Stepwise design of a minibinder against mouse immunoglobulin superfamily DCC subclass member 4

The target is an Ig-like domain of mouse immunoglobulin superfamily DCC subclass member 4.

Target sequence: PAISQAPEALSRTRASTARFVCRASGEPRPALHWLHDGIPLRPNGRVKVQGGGGSLVITQIGLQDAGYYQCVAENSAGTACAAAPLA

Starting minibinder sequence: MSEEELIRLLRKNMREMKDRNGVVMLIRFSNGGFRVVLIDSNGRAKLIRSKKPELYEIIKRAVLRLAKEFKVKEVRIIDVEPQ

Folding the sequences together gives this model.
């Protein structure tokens, strides 16, 4: 699989909202999931994955949300990955 | 994946990225597994996973050595705490 649209670096102030977008291509159609600093992302009331996995929204940003967010695309043919920081 | 295969893959991925402004992250999970994440300054990334806790210290030494060899400026060692 391949990342056709990688997430972009973002800088946000405390309590604001960030949105990362990631799109992938490949056959079979790849599944998308997100990591925060290499750790599987845990959706909750502030952190939501939308758009079939390709959209990540983080509201009420605090210091713990800083770091690198990785989009991982996987299918039976392999894995592709892209990342962007939230500062 | 064996020790030799992990080290070979780690070296290959660092060589392919060749980005001193990139970051290498080594993440150890409380269940004993670990991951290496490599991210270049253009947002390209590589992910290496292992469920073998006995390989962690060996891979940690390899990450530090290879990051110095390829002049990667940022290396992060992360231990994920149990809940």
């Amino acid at each position: 699989p391949a990342i056709s649209q990688a997430p972009e670096a973002l800088s946000r102030t405390r309590a604001s909202t960030a949105r990362f977008v990631c799109r992938a291509s490949g056959e079979p159609r790849p599944a998308l999931h997100w990591l925060h600093d290499g750790i599987p992302l845990r959706p909750n009331g502030r952190v939501k994955v939308q758009g079939g996995g390709g959209s990540l929204v983080i509201t009420q940003i605090g210091l713990q949300d800083a770091g690198y967010y990785q989009c991982v695309a996987e299918n039976s043919a392999g894995t592709a990955c892209a990342a962007a920081p939230l500062a | 994946m064996s020790e030799e295969e992990l080290i070979r893959l780690l070296r290959k991925n660092m060589r392919e990225m060749k980005d001193r402004n990139g970051v290498v992250m080594l993440i150890r999970f409380s269940n004993g597994g670990f991951r290496v994440v490599l991210i270049d300054s253009n947002g390209r990334a590589k992910l290496i996973r292992s469920k073998k806790p006995e390989l962690y210290e060996i891979i940690k030494r390899a990450v530090l050595r290879l990051a110095k060899e390829f002049k990667v400026k940022e290396v992060r060692i992360i231990d994920v705490e149990p809940q």

All structures here are predicted, and the binding outcomes are computed from them rather than measured.

1. With A45F, the binder is predicted to bind less readily than the starting design, which remains the parent, or best design so far. Binder Ala45, on strand 3, forms a backbone hydrogen bond with target Cys81 and lies against target Cys81 and Ala82. With phenylalanine there, no reliable complex emerges. Backbones paired this closely probably leave little room for a rigid ring.

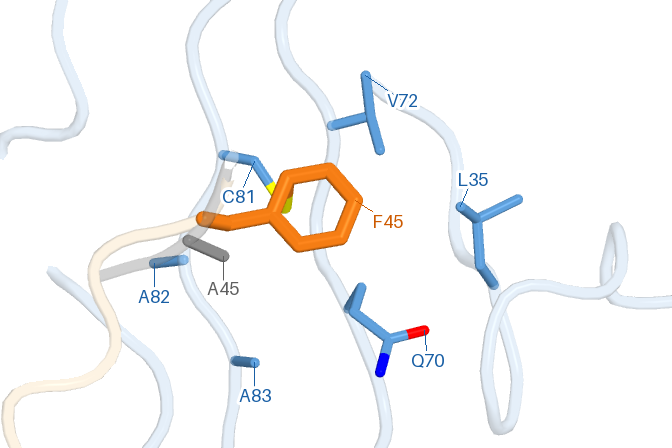
A45F near target Gln70, Cys81 and Ala82, with the old side chain gray, the new one orange and target residues blue. In every panel, a dashed line is a polar contact in that particular model; the text follows the consensus of the predictions, so the two can differ.

2. Modelling indicates that M25R+V37S weakens the interface. In the parent, Met25 on strand 1 rests against target Asp37 and Tyr68, and Val37 on strand 2 against target Gln70. Both nonpolar side chains become polar, and the variant cannot be placed on the target with confidence. The loss cannot be assigned to either replacement alone, and the pair is dropped.

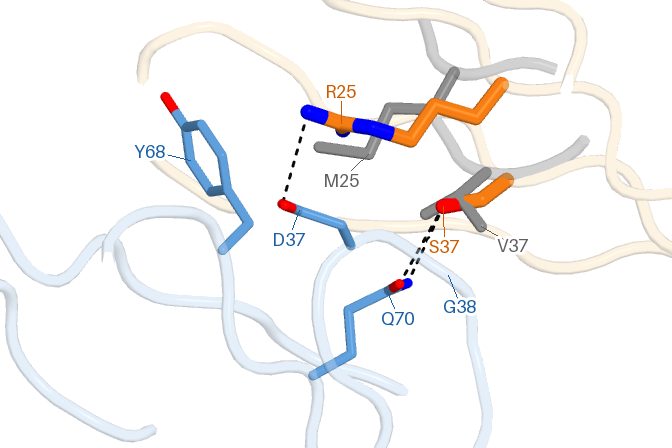
M25R+V37S beside target Asp37, Tyr68 and Gln70.

3. The I27S+R76D+V80W variant is a weaker predicted binder than the parent and has no dependable docked position. Binder Ile27 on strand 1 originally touches target Gly38. On the binder's strand 4, Val80 meets target Ile39, while Arg76 forms a salt bridge with target Asp37 and leans on target Tyr68. Aspartate at 76 would set one acid against another, a plausible cost, although the two size changes may also matter.

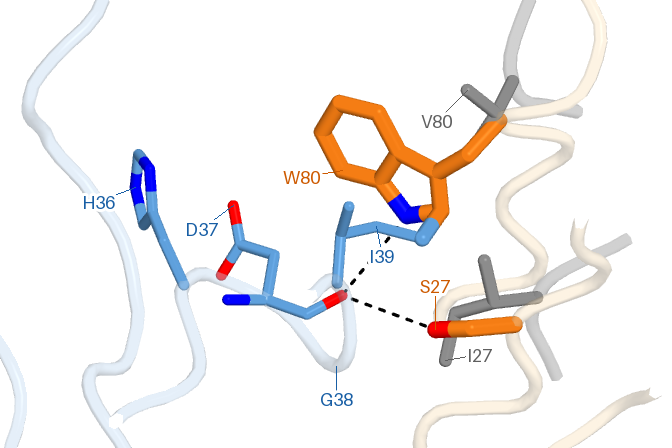
I27S+V80W with target Asp37, Gly38 and Ile39.

4. I27V+V37S, within the binding face, is predicted to favor binding, and the variant becomes the parent. Binder Val27 keeps the contact with target Gly38, while Ser37 trades valine's packing for a hydrogen bond to target Gln70. That glutamine also gains contact with binder Ala45 and loses it with binder Ile39. A hydroxyl suits a glutamine amide, but the smaller residue at 27 may share the credit.

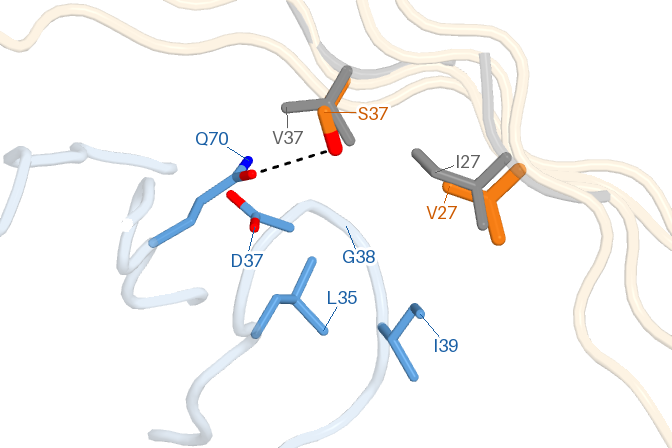
I27V+V37S with target Gly38, Ile39 and Gln70.

5. After M25D+V27I+R35M+A45V, affinity is expected to fall sharply, and no reliable complex is found. In the parent, Met25 touches target Asp37 and Tyr68, Val27 touches target Gly38, and Arg35 on strand 2 grazes target Leu35, Gly38 and Pro40. The new aspartate may repel target Asp37, and a branched valine may crowd the space that binder Ala45 occupies against target Gln70, Cys81 and Ala82.

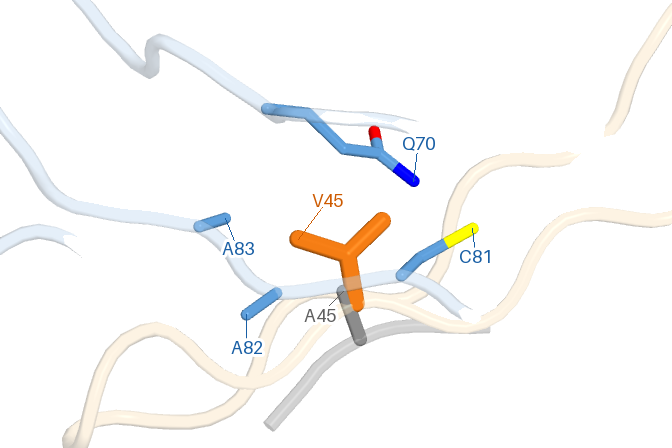
A45V laid onto the earlier design's pose, near target Gln70, Cys81 and Ala82.

6. If R76E is made, predicted binding goes down, so the parent stands. Binder Arg76 pairs with target Asp37 and touches target Tyr68, whereas glutamate holds no lasting contact. Because this replacement comes alone, it supports the inference from round 3 that the target's acidic loop prefers a positive partner here.

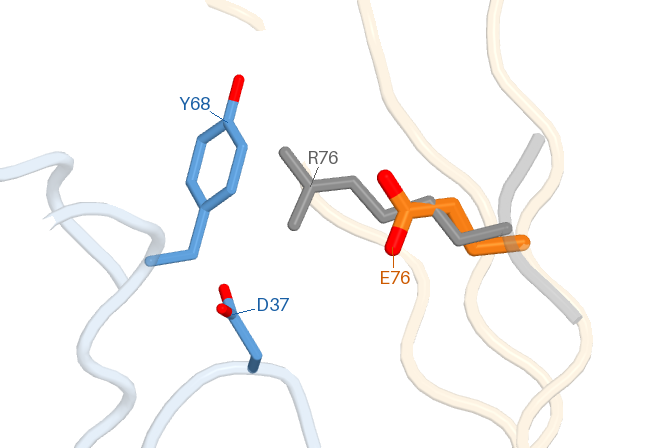
R76E beside target Asp37 and Tyr68.

7. Carrying V23G+M25F+F29Y+R49E, the binder is predicted to bind less readily. Along its strand 1, Gly23 loses valine's contact with target Tyr68, Phe25 meets target Asp37 and Gly38 but leaves Tyr68, and Tyr29 stays on target Pro40. On its strand 3, Arg49 gives up a salt bridge to target Glu74 and a hydrogen bond to target Thr79, and the new glutamate sits near that same acid. Binder Ile78 gains target Ile39, but binder Leu47 and Arg76 lose target Leu35 and Tyr68, respectively. Charge repulsion and the uncovered tyrosine are both plausible costs.

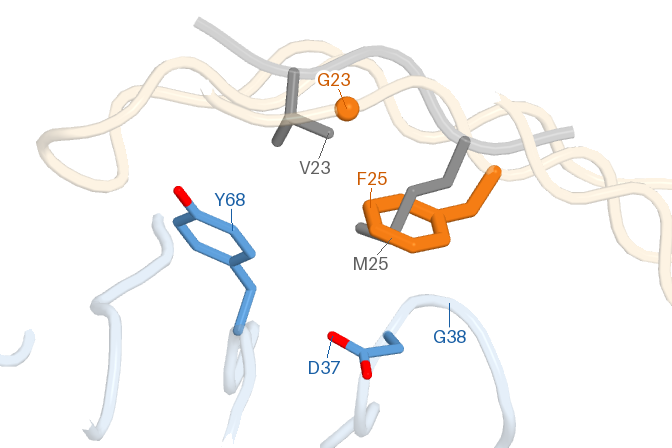
M25F+V23G with target Asp37, Gly38 and Tyr68.

8. In the model, G33S strengthens the interface, and it is carried forward. Neither glycine nor serine at this position on binder strand 2 keeps in contact with the target, so the contacts do not explain the gain.

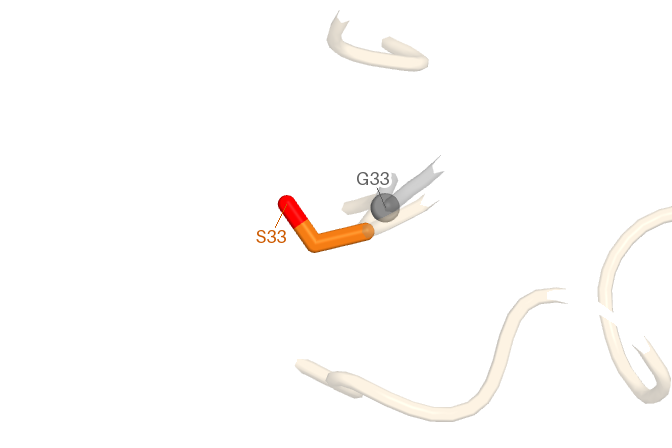
G33S, with no target residue close enough to be drawn.

9. Built from the new parent, the A45M variant is the weaker predicted binder. Methionine keeps alanine's contacts with target Gln70, Cys81 and Ala82 and adds Ala83. Nearby, binder Ile39 gains target Gln70, and binder Leu47 exchanges target Leu35 for Cys81. Added contacts need not mean a better fit: as in round 1, the larger side chain may strain a tight site.

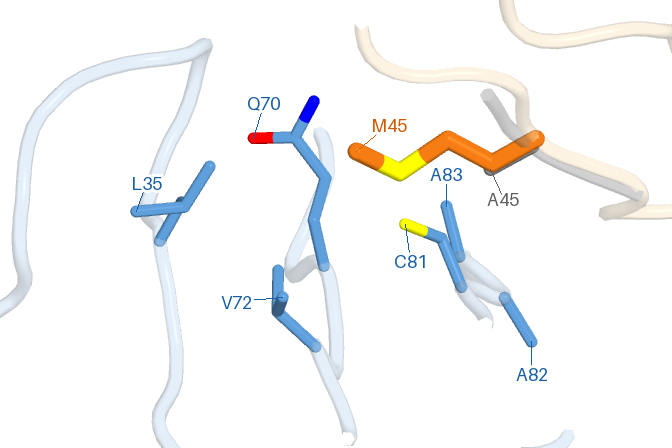
A45M among target Gln70, Cys81, Ala82 and Ala83.

10. V23I+M25K+S37A is predicted to disfavor binding strongly, leaving no trustworthy bound arrangement. Alanine cannot make the hydrogen bond from binder Ser37 to target Gln70. The other replacements alter binder Val23 and Met25, which both cover target Tyr68, with the methionine also touching target Asp37. Their separate effects are unknown.

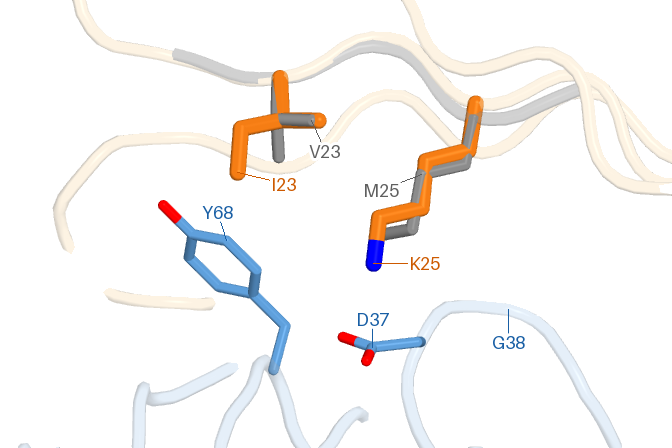
M25K+V23I laid onto the earlier design's pose, near target Asp37 and Tyr68.

11. With G43A+L47K+R76H+Q83E, affinity is expected to drop steeply, and the binder's placement becomes uncertain. On the parent's strand 3, Gly43 forms a backbone hydrogen bond with target Ala83, and Leu47 nestles against target Leu35 and Val72. An added methyl could disturb the backbone pairing, and lysine would bring charge to a nonpolar patch. Histidine probably cannot sustain the salt bridge from binder Arg76 to target Asp37. Binder Gln83, at the chain end, has no stable contact to lose.

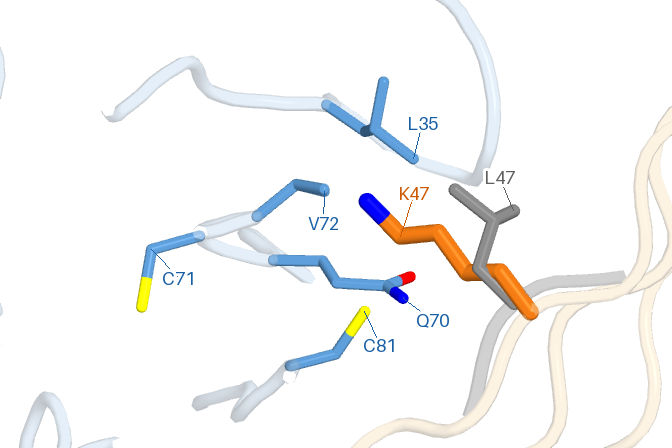
L47K laid onto the earlier design's pose, near target Leu35 and Val72.

12. Making R49L+I78K lowers predicted binding. Binder Leu49 loses arginine's links to target Glu74 and Thr79. On strand 4, binder Ile78 only brushes target Asp37 and Ile39, and lysine brushes just the latter. Target Gln70 also shifts its contact from binder Ala45 to binder Ile39. The lost polar links are the likeliest cause, consistent with round 7, though neither round isolates them.

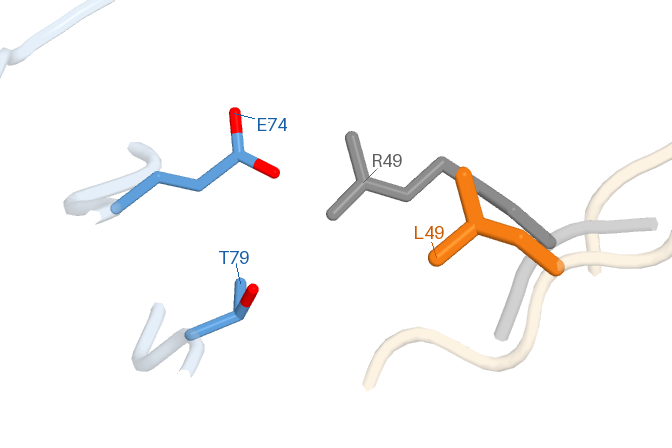
R49L beside target Glu74 and Thr79.

13. Given R35N+D40A+V80A, the binder is predicted to bind more readily and becomes the parent. Where binder Arg35 only skims the target, the shorter Asn35 forms a hydrogen bond to the backbone of target Gly38. Binder Ala80 still touches target Ile39, and position 40 on strand 2 stays out of contact. Binder Met25 loses target Tyr68, while target Gln70 passes from binder Ala45 to binder Ile39. The new bond to an accessible glycine backbone is an attractive explanation, but the gain belongs to the whole set.

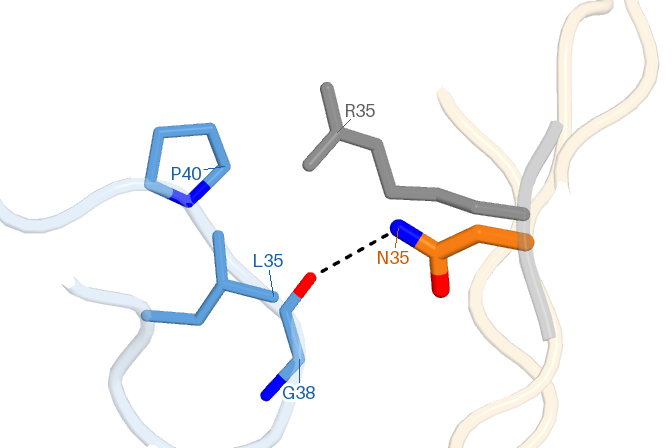
R35N with target Leu35, Gly38 and Pro40.

14. Modelling indicates that M25R+L55Y+D79E+P82N strengthens the interface, and all four replacements are kept. Binder Arg25 lies against target Asp37 as methionine does, and adds a salt bridge to it. Binder positions 55 (helix 2), 79 (strand 4) and 82 (the tail) make no lasting contact before or after. Binder Val27 and Ile78 gain target Ile39, while binder Ile39 and Arg76 lose target Gln70 and Tyr68, respectively. The salt bridge may drive the gain, but M25R is also part of the losing pair in round 2, so any benefit seems to depend on the surrounding sequence.

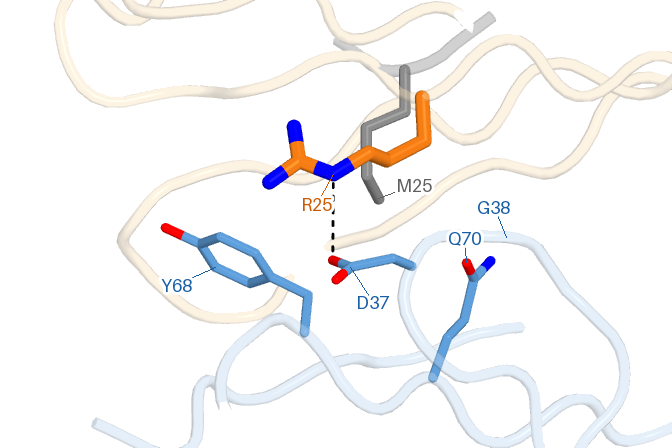
M25R beside target Asp37, Gly38 and Tyr68.

15. The F29L+S37W+I78S variant is a far weaker predicted binder, with no reliable docking. The parent's Phe29 rests on target Pro40, its Ser37 bonds to target Gln70, and its Ile78 lies against target Asp37 and Ile39. Tryptophan probably overfills the serine's site, while the two smaller side chains may withdraw support from the target loop.

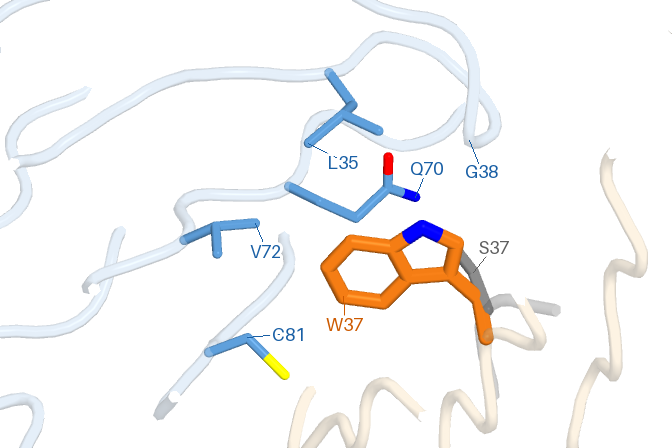
S37W near target Leu35, Gln70 and Val72.

16. A45W is computed to disfavor binding heavily. Binder Ala45 fits against target Gln70, Cys81 and Ala82, whereas the tryptophan variant finds no convincing position. Together with the phenylalanine and methionine results, this points to a size limit.

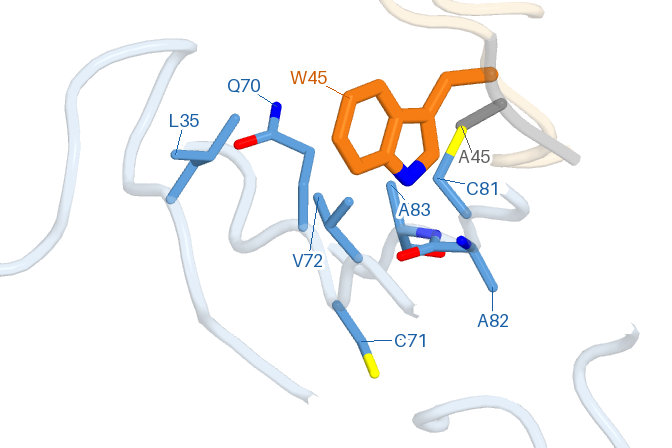
A45W among target Gln70, Cys81 and Ala82.

17. After A45E+K73L+A80S, affinity is expected to decrease greatly, and the complex is no longer predicted with confidence. Glutamate brings both bulk and charge to the snug site of binder Ala45, probably the main cost. Serine also makes binder position 80 more polar against target Ile39. Binder Lys73 lies in a loop without steady target contact.

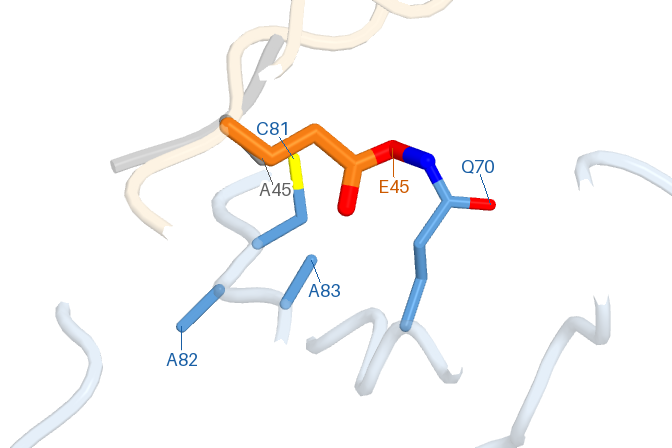
A45E near target Gln70, Cys81 and Ala82.

18. If N35Q+A45F+K46H is made, predicted binding goes far down, and no dependable complex remains. A45F is already unfavorable alone in round 1. In addition, lengthening binder Asn35 could misalign its bond to target Gly38, while binder Lys46 on strand 3 has only a glancing contact with target Gln70 to lose.

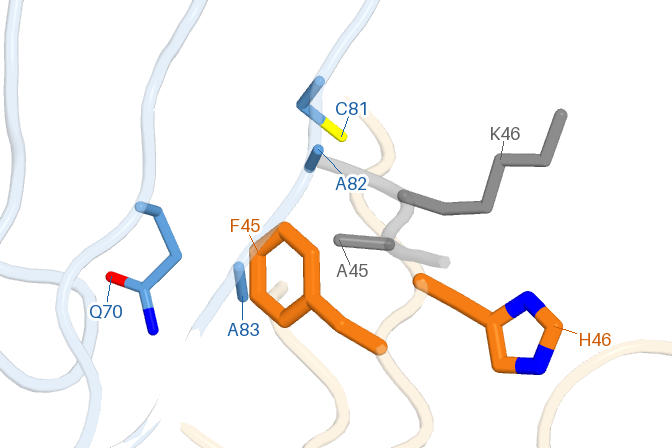
A45F+K46H with target Gln70, Cys81 and Ala82.

19. With L47M+K73E, the binder is predicted to bind much less readily, and the parent is retained. Binder Met47 touches target Leu35 and Val72 just as leucine does, and binder loop position 73 stays out of contact despite its reversed charge. The contacts do not account for so large a loss.

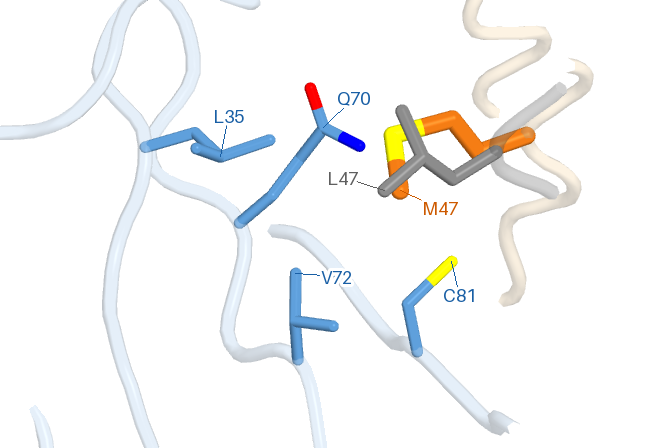
L47M beside target Leu35 and Val72.

The best design overall comes from round 14 and also carries the replacements of rounds 4, 8 and 13. Its interface is modelled with confidence, and its predicted binding is far better than that of the starting design.

Final sequence: MSEEELIRLLRKNMREMKDRNGVVRLVRFSNGSFNVSLIASNGRAKLIRSKKPEYYEIIKRAVLRLAKEFKVKEVRIIEAENQ

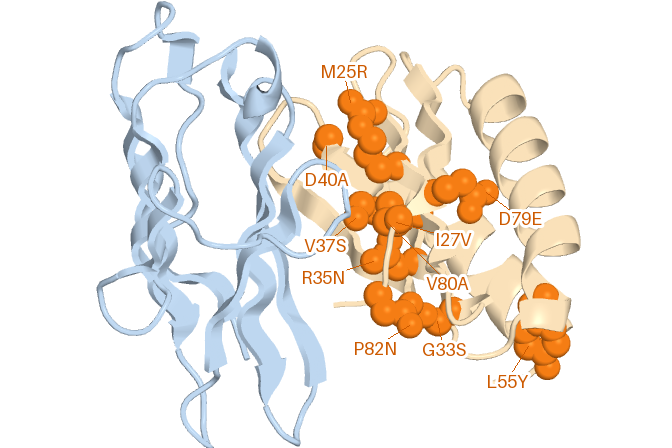
The final complex, with the target pale blue, the binder pale orange and side chains that differ from the start as orange spheres.

The predictions favor a binder whose strand 3 lies close against the target strand bearing Cys81 to Ala83. Binder Gly43 supplies a backbone hydrogen bond, and position 45 does best as alanine, since phenylalanine, methionine and tryptophan each lower predicted binding on their own.

They also favor arginines opposite the target's acids: binder Arg76 and, in the final context, Arg25 at target Asp37, and binder Arg49 at target Glu74. Only Arg76 is tested by a single replacement. Short polar side chains accompany gains at two further sites, with binder Ser37 bonding to target Gln70 and binder Asn35 to the backbone of target Gly38.

Nonpolar side chains complete the favored surface. Binder Val23 and Ile39 cover target Tyr68, binder Leu47 meets target Leu35 and Val72, and binder Val27, Phe29, Ile78 and Ala80 support the target loop from Asp37 to Pro40. The predictions argue most directly against bulk at binder position 45 and an acid at 76. Less certainly, because the replacements come in groups, they argue against acids at 25 or 49, a large ring at 37, and replacing Leu47.